# Editing a minibinder against a TF-B3 domain-containing protein

The target was a TF-B3 domain-containing protein from the mimosoid clade.

Target sequence, possibly a single domain of the protein: MDPHDPWGVLSLSLTLYDDLWRVKKVLTEDDTSIKNGLVLRKKVVAEMLLPVLGENDERDAQTADGAELWFWDIDTQSLHQLFLKKEASSGPYKITRRWNQEFNKRRKLQANDEIGLQWDRDNVHFNFSVIKRAD

Starting minibinder sequence: SDEELIEIYALFLAGREDEANERAVAFMERRLNESREEDGDEDAPPFDPNSPKYRFYAVMHGYRKGKVLAKRAIAELQ

Co-folded model of the target and the binder:
């Protein structure tokens, strides 16, 4: 093992630390709108999502179809296919397509609910949870 | 089910990779279908069970999750 291989040690540390949420977002009215999807700022995607995704995912996010993502809802133990899409070259990203039906409506999400995304390296998907419900 | 995932892992250990792959793909498709609700205004492309990206995900999930579950089951017996 290369002594300058932080993946061995850093990966173990990141695995324990990455069991925490990579993204925590207090939902806005736009996130729970029927047609908008979950809005993610470019900086959040670049720093928290793209590093665990493949090169093709960043490219695919800029296509009409978007990049396929797999979400495991750990609260309900259910699997969902969603899509990461960059809306315009200078605009934000969105988690979209089935977001409204399979999350907004199914989980009854509201503005001010806080959700979290965690990368699950062992299962190769994002874990999703509603961390806190709005009062 | 947990038992099905353990069986998929056992097939990998037995060197029956093609069978394990197809079982894993079918398992994840059933899980996906159980999670989905009818949505008449959905604009996403239809789910493609032959997508290489999906198949890679399903196989990796079956192997890794089945391994974890199998080890846990063995530990609980001891």

Every structure was predicted, and every judgment about binding was drawn from those predictions, with nothing measured.

## The binder's central loop and its flanking helices

The first design made the edit Ala44Val, in the binder's central loop between helices 2 and 3. It scored below the starting sequence, which served as the reference, meaning the best design so far and the basis for each new edit. Valine added a branched side chain, but neither sequence could be placed reliably on the target, so no contact explained the decline.

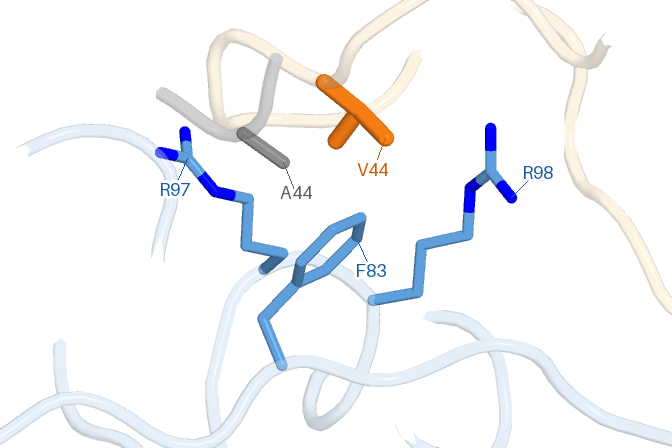
Ala44Val near target Phe83, Arg97 and Arg98, with the old side chain in gray, the new one in orange and target residues in blue. Throughout, dashed lines are the polar contacts of just the one model drawn; only those that persist from model to model count as bonds in the text.

Arg31Ile in helix 2, Pro46Tyr in the loop and Arg64Lys in helix 3 were tried together, and their predicted effect was negative. They removed a charge, freed a constrained piece of backbone and exchanged one basic group for another. The binding arrangement stayed uncertain, and no single edit could be blamed.

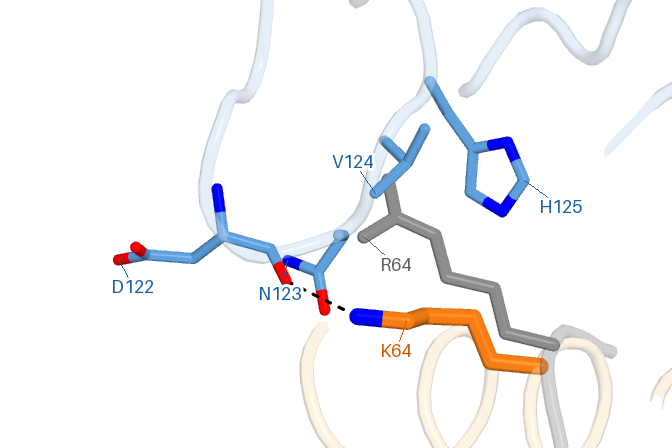
Arg64Lys near target Asp122, Asn123, Val124 and His125, with the old binder laid onto the new pose.

With the loop edit Glu37Asp, computed binding went down. Aspartate kept the negative charge on a side chain one carbon shorter. Without a dependable model of either complex, the cause remained unknown.

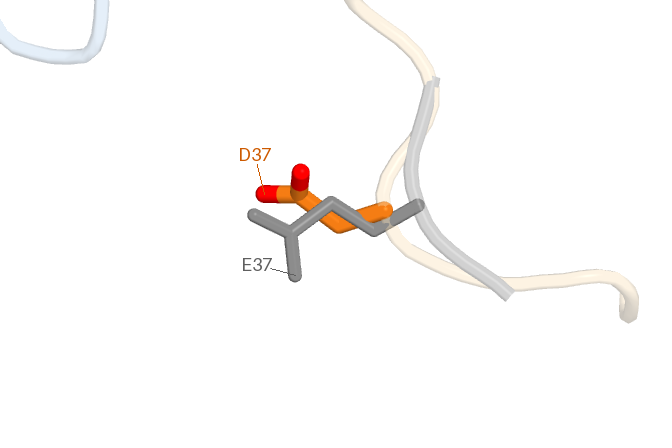
Glu37Asp, with no target residue close enough to draw.

Pro45Tyr, also in the loop, scored below the reference. A large aromatic side chain replaced a compact ring that restricted the backbone. The binder again had no well-defined position on the target, and the starting sequence was retained.

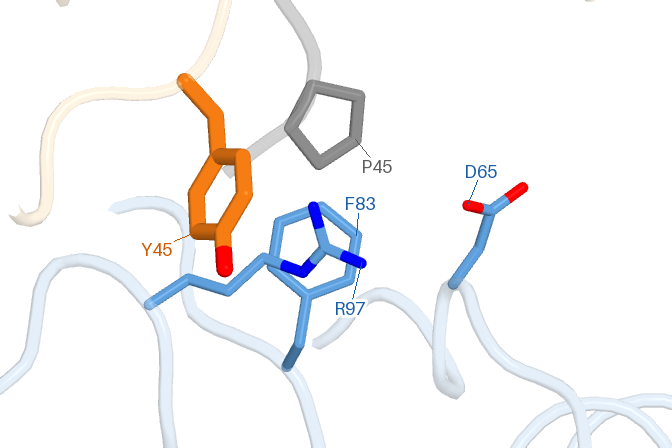
Pro45Tyr beside target Asp65, Phe83 and Arg97.

Phe56Tyr, in helix 3, made the design more likely to bind, by the model, and it became the reference. One added hydroxyl group was enough for the binder to take up a defined position. Yet Tyr56 made no consistent contact with the target, so the benefit may have been indirect, perhaps through the way helix 3 sat within the binder.

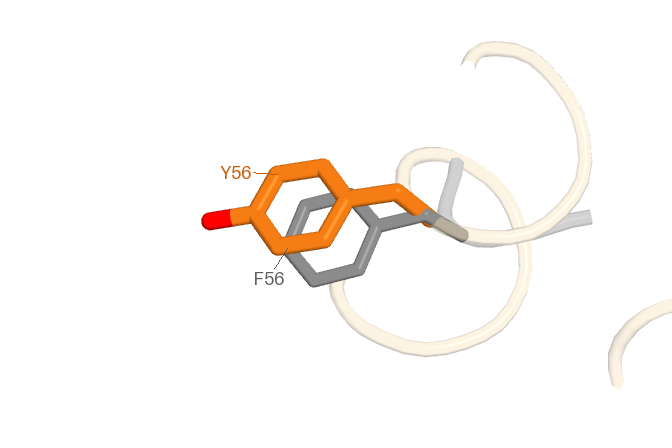
Phe56Tyr, with no target residue within drawing range.

The next design combined Ser35Leu, Asp41Tyr and Asp43Met in the loop with Lys65Leu in helix 3. Computed binding fell sharply, and the defined arrangement was lost. In the reference, Ser35 had rested against target Ser78 and Leu79 and hydrogen-bonded to the latter's backbone. Binder Asp41 had bonded to the backbone of target Arg98, and the backbone of Asp43 to target Arg97. Binder Lys65 had lain against target Asn123 and shared a backbone-to-backbone hydrogen bond with Asp122. Replacing so many polar groups with more hydrophobic ones probably suited these surroundings poorly, though the edits could not be judged separately.

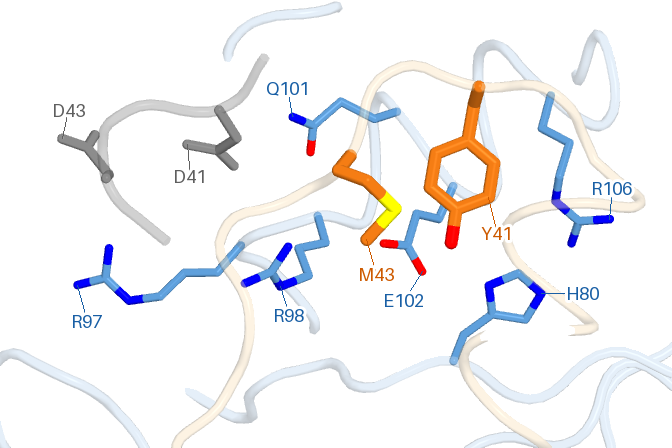
Asp41Tyr and Asp43Met laid onto the reference pose, near target residues including Arg97, Arg98, Gln101 and Glu102.

The loop edit Pro45Glu had a strongly negative predicted effect. Pro45 had nestled against target Phe83 and Arg97, whereas the edited binder had no reliable placement. Proline rings often sit well against aromatic side chains, and offering an acid to the nearby arginine was no substitute here. Since tyrosine had also fared worse, proline's shape or stiffness was probably what mattered.

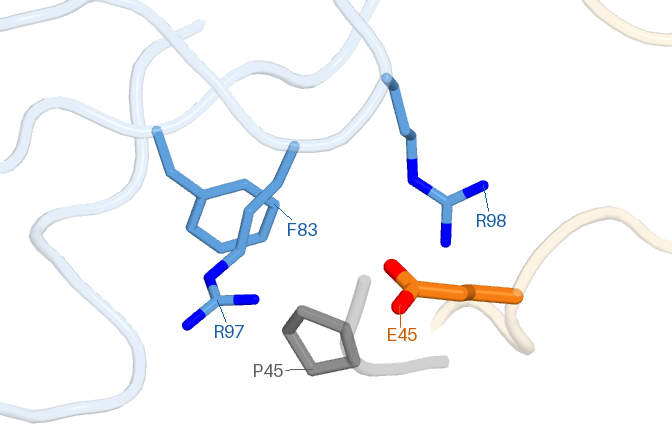
Pro45Glu laid onto the reference pose, beside target Phe83, Arg97 and Arg98.

Glu42Pro, in the same loop, scored above the reference and was carried forward. Neither residue touched the target consistently, so contacts did not account for the gain. Proline may have helped by limiting the loop's motion between binder Asp41 and Asp43, which had both reached the target.

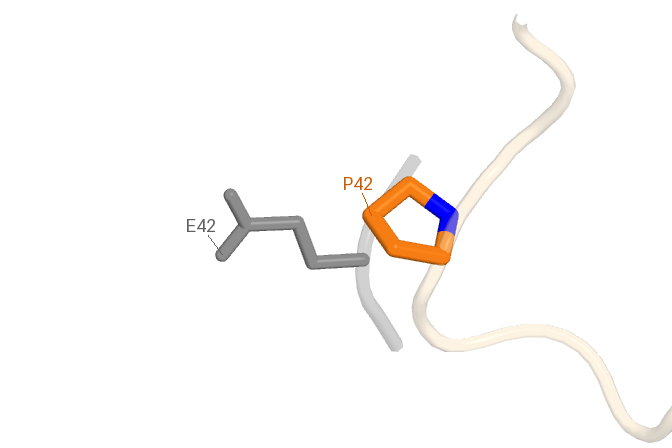
Glu42Pro, with no target residue near enough to show.

Met28Ser in helix 2 and Phe47Tyr in the loop were combined with Tyr56Glu and Lys65Ser in helix 3. The design scored far below the reference and lacked a trustworthy docked position. Met28 had leaned on target Leu79 and Phe47 on target Trp70, so making both more polar may have weakened a hydrophobic patch. However, the design also changed Lys65, which had met target Asp122 and Asn123, and removed the previously helpful Tyr56. Any of these edits could have contributed.

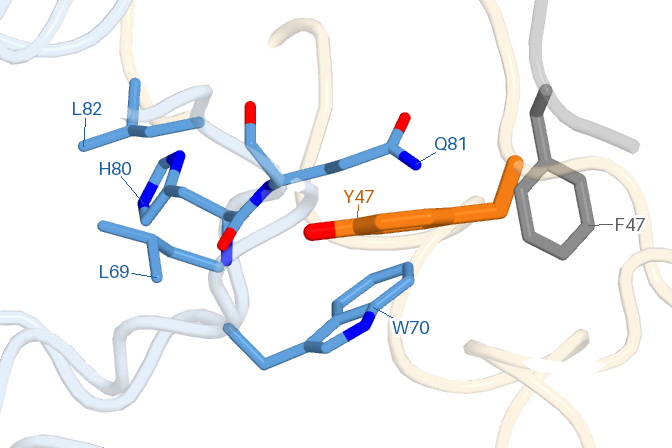
Phe47Tyr laid onto the reference pose, near target Leu69, Trp70, His80, Gln81 and Leu82.

Glu34Arg, near the start of the loop, made binding much less likely, by the model. Glu34 had held no lasting contact with the target, yet reversing its charge left the binder without a clear placement. The contacts offered no explanation, and the edit was set aside.

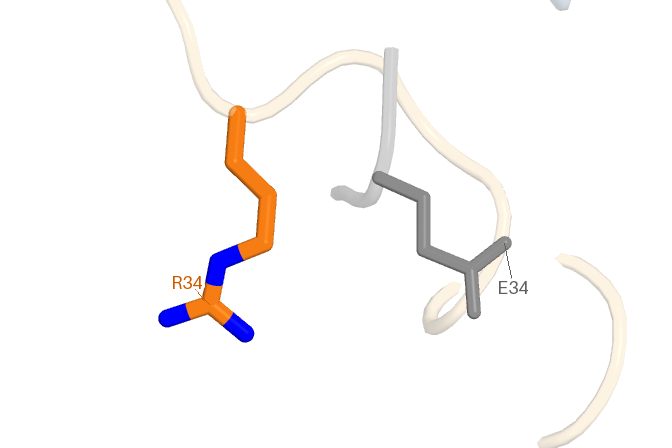
Glu34Arg laid onto the reference pose, with no target residue close enough to draw.

Computed binding went down with the loop edit Asp41Asn. Asp41 had lain against both Arg97 and Arg98 of the target. Asn41 still touched Arg97 and added a hydrogen bond to its backbone, but no longer met Arg98. Because the two side chains are nearly the same size, the result suggested that a negative charge was useful beside these arginines.

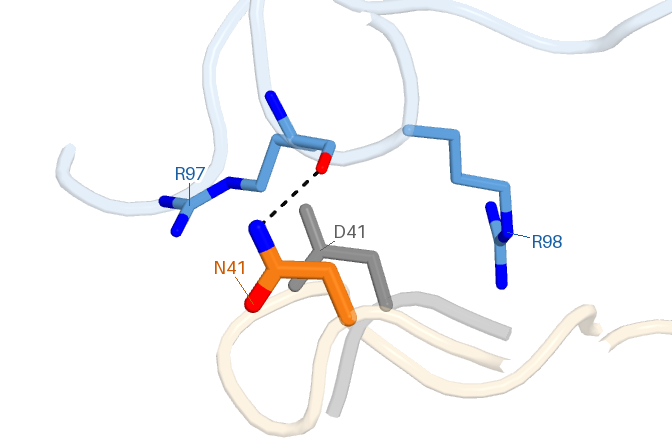
Asp41Asn beside target Arg97 and Arg98.

## The target-facing side of helix 3

Val68Arg, in helix 3, had a positive predicted effect and entered the reference. Valine had simply rested against target Asp122. Arginine kept that contact and added hydrogen bonds to the backbone of Asp122 and to target Asn123. Its reach and hydrogen-bond donors plausibly suited this polar target loop.

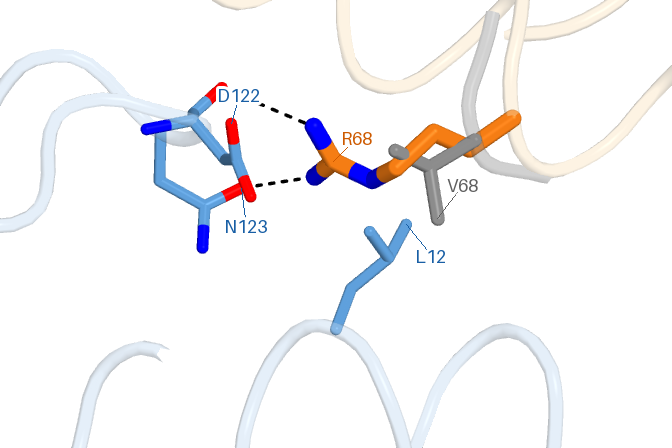
Val68Arg near target Leu12, Asp122 and Asn123.

The following design joined Arg16Gln, in the binder's first loop, with Tyr54Gln and the reversal Arg68Val in helix 3. Computed binding went up, and all three edits were kept. The binder shifted on the target: Tyr54 had touched target Trp70, whereas Gln54 met Glu68, and the restored binder Val68 now lay against target Gln77. Position 16 made no regular contact before or after.

Helix 2 changed partners too. Binder Met28 moved from target Leu79 to Trp70, which binder Leu32 no longer touched. Binder Arg31 left target Trp72, gaining a hydrogen bond to the Leu79 backbone and a salt bridge with Glu102. This rearrangement may have outweighed the lost bonds of Arg68, although no single edit could be credited.

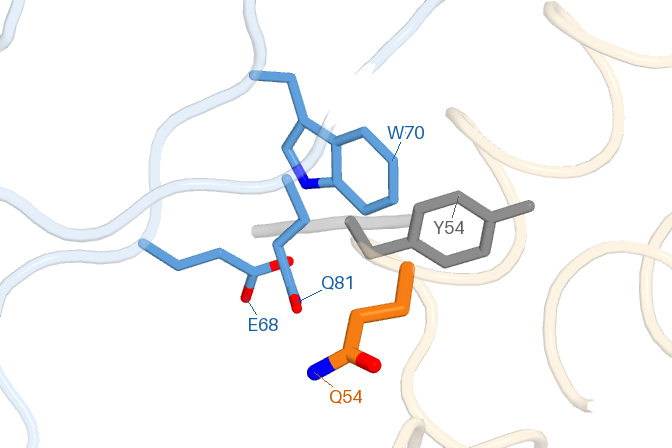
Tyr54Gln near target Glu68, Trp70 and Gln81.

Val68Ser, in helix 3, scored below the new reference. Serine replaced valine's packing against target Gln77 with a hydrogen bond. Elsewhere, binder Glu38 gained contact with target Gln101, but binder Lys65 lost its bond to the Gln77 backbone. The new interactions apparently did not repay the lost ones, so valine stayed.

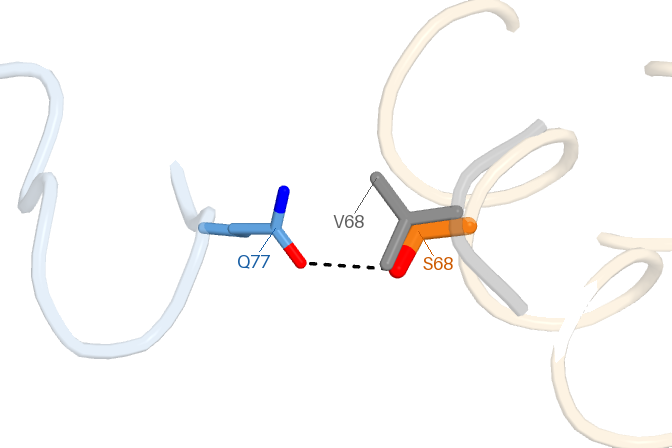
Val68Ser beside target Gln77.

The predicted effect of Tyr57Leu, also in helix 3, was large and negative. Tyr57 had fitted against target Trp70, Leu79 and Val124 while hydrogen-bonding to the Val124 backbone. Leucine still met Trp70 and Leu79, but touched His125 instead of Val124 and had no hydroxyl for the bond. Binder Lys53 also lost its hold on target Glu68, and binder Asp41 its packing against Arg97. New contacts from binder Met28 to target Leu79, and from Leu32 and Phe47 to target Trp70, did not compensate. Tyrosine probably anchored the helix by offering both a broad ring and a polar tip.

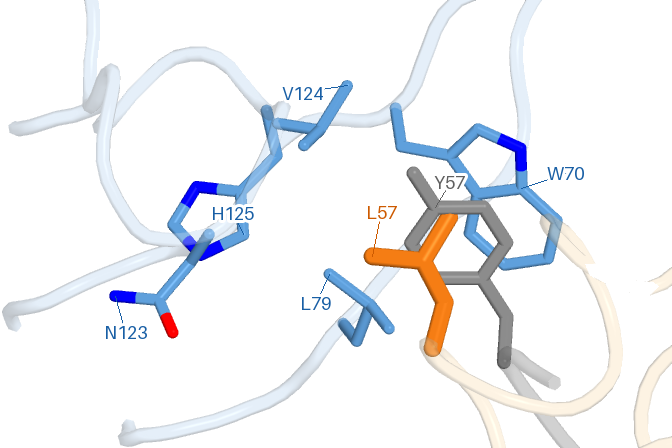
Tyr57Leu among target Trp70, Leu79, Asn123, Val124 and His125.

## The rim of the interface near target Glu102

Glu34Arg and Arg36Glu in the central loop were combined with Val59Thr and Glu76Ala in helix 3. This design scored above the reference and replaced it. Where Glu34 had lacked a regular partner, Arg34 formed a salt bridge with target Glu102. Arg36 had only grazed target Arg98, and Glu36, Thr59 and Ala76 made no consistent contact. Binder Asp41 gained packing against target Arg98 and Gln101.

The salt bridge was a plausible contributor, but Glu34Arg alone had been strongly unfavorable in an earlier reference. Its value may have depended on the shifted binding position or on the balancing charge reversal at position 36, and this design could not separate those possibilities from the effects of the helix edits.

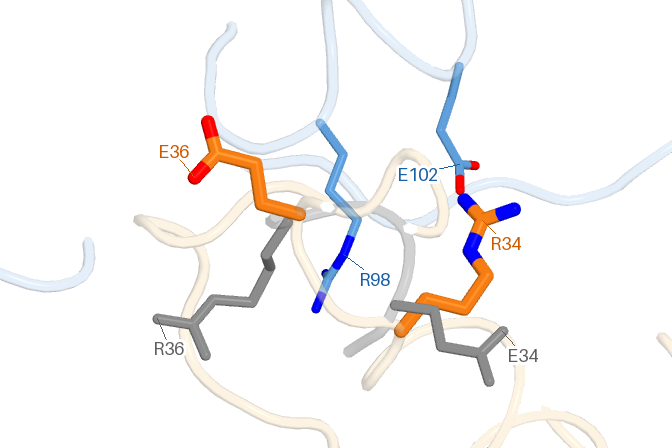
Glu34Arg and Arg36Glu near target Arg98 and Glu102.

## The interface as a whole

That last design was the best overall. It scored far above the start, and its interface was predicted with confidence. It carried Arg16Gln, Glu34Arg, Arg36Glu, Glu42Pro, Tyr54Gln, Phe56Tyr, Val59Thr and Glu76Ala.

Final sequence: SDEELIEIYALFLAGQEDEANERAVAFMERRLNRSEEEDGDPDAPPFDPNSPKQRYYATMHGYRKGKVLAKRAIAALQ

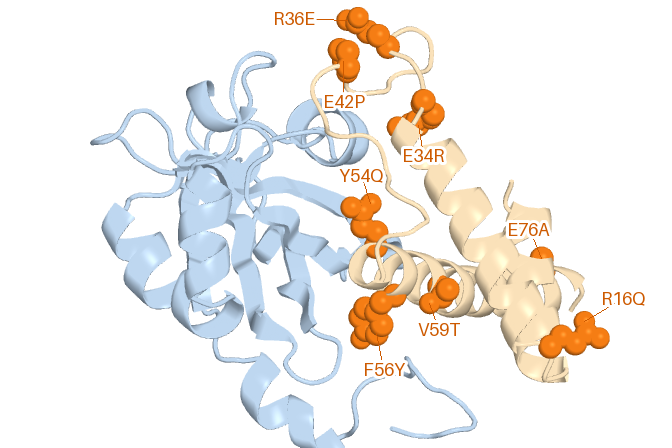
The final complex, with the target in pale blue, the binder in pale orange and side chains that differ from the start as orange spheres.

The predictions favored a binder that covered target Trp70 and Leu79 with aromatic and hydrophobic side chains. Tyr57 had the clearest support, combining that packing with a hydrogen bond to the target's Val124 backbone, while binder Met28, Met60 and His61 shared the patch. Polar contacts lined helix 3, with hydrogen bonds from Lys53 to the target backbone at Glu68, from Tyr56 to that at Asn123, from Lys65 to that at Thr76 and Gln77, and from Arg64 to target His125. At binder position 68, valine was preferred to serine beside target Gln77, although arginine had helped when the position faced Asp122.

Along helix 2 and the central loop, the favored design matched the target's charges. Binder Arg31 and Arg34 faced target Glu102, Asp39 paired with target Lys105, and Asp41 lay beside target Arg97 and Arg98. Proline was preferred at binder position 42 and at position 45, where it met target Phe83.

The predictions argued against trading Tyr57 for leucine, replacing Pro45 or neutralizing Asp41. Less certainly, because those edits came in groups, they also discouraged making the loop's polar contacts hydrophobic or the hydrophobic patch more polar. A new hydrogen bond was not enough to raise computed binding when it came at the cost of existing packing or a well-placed charge.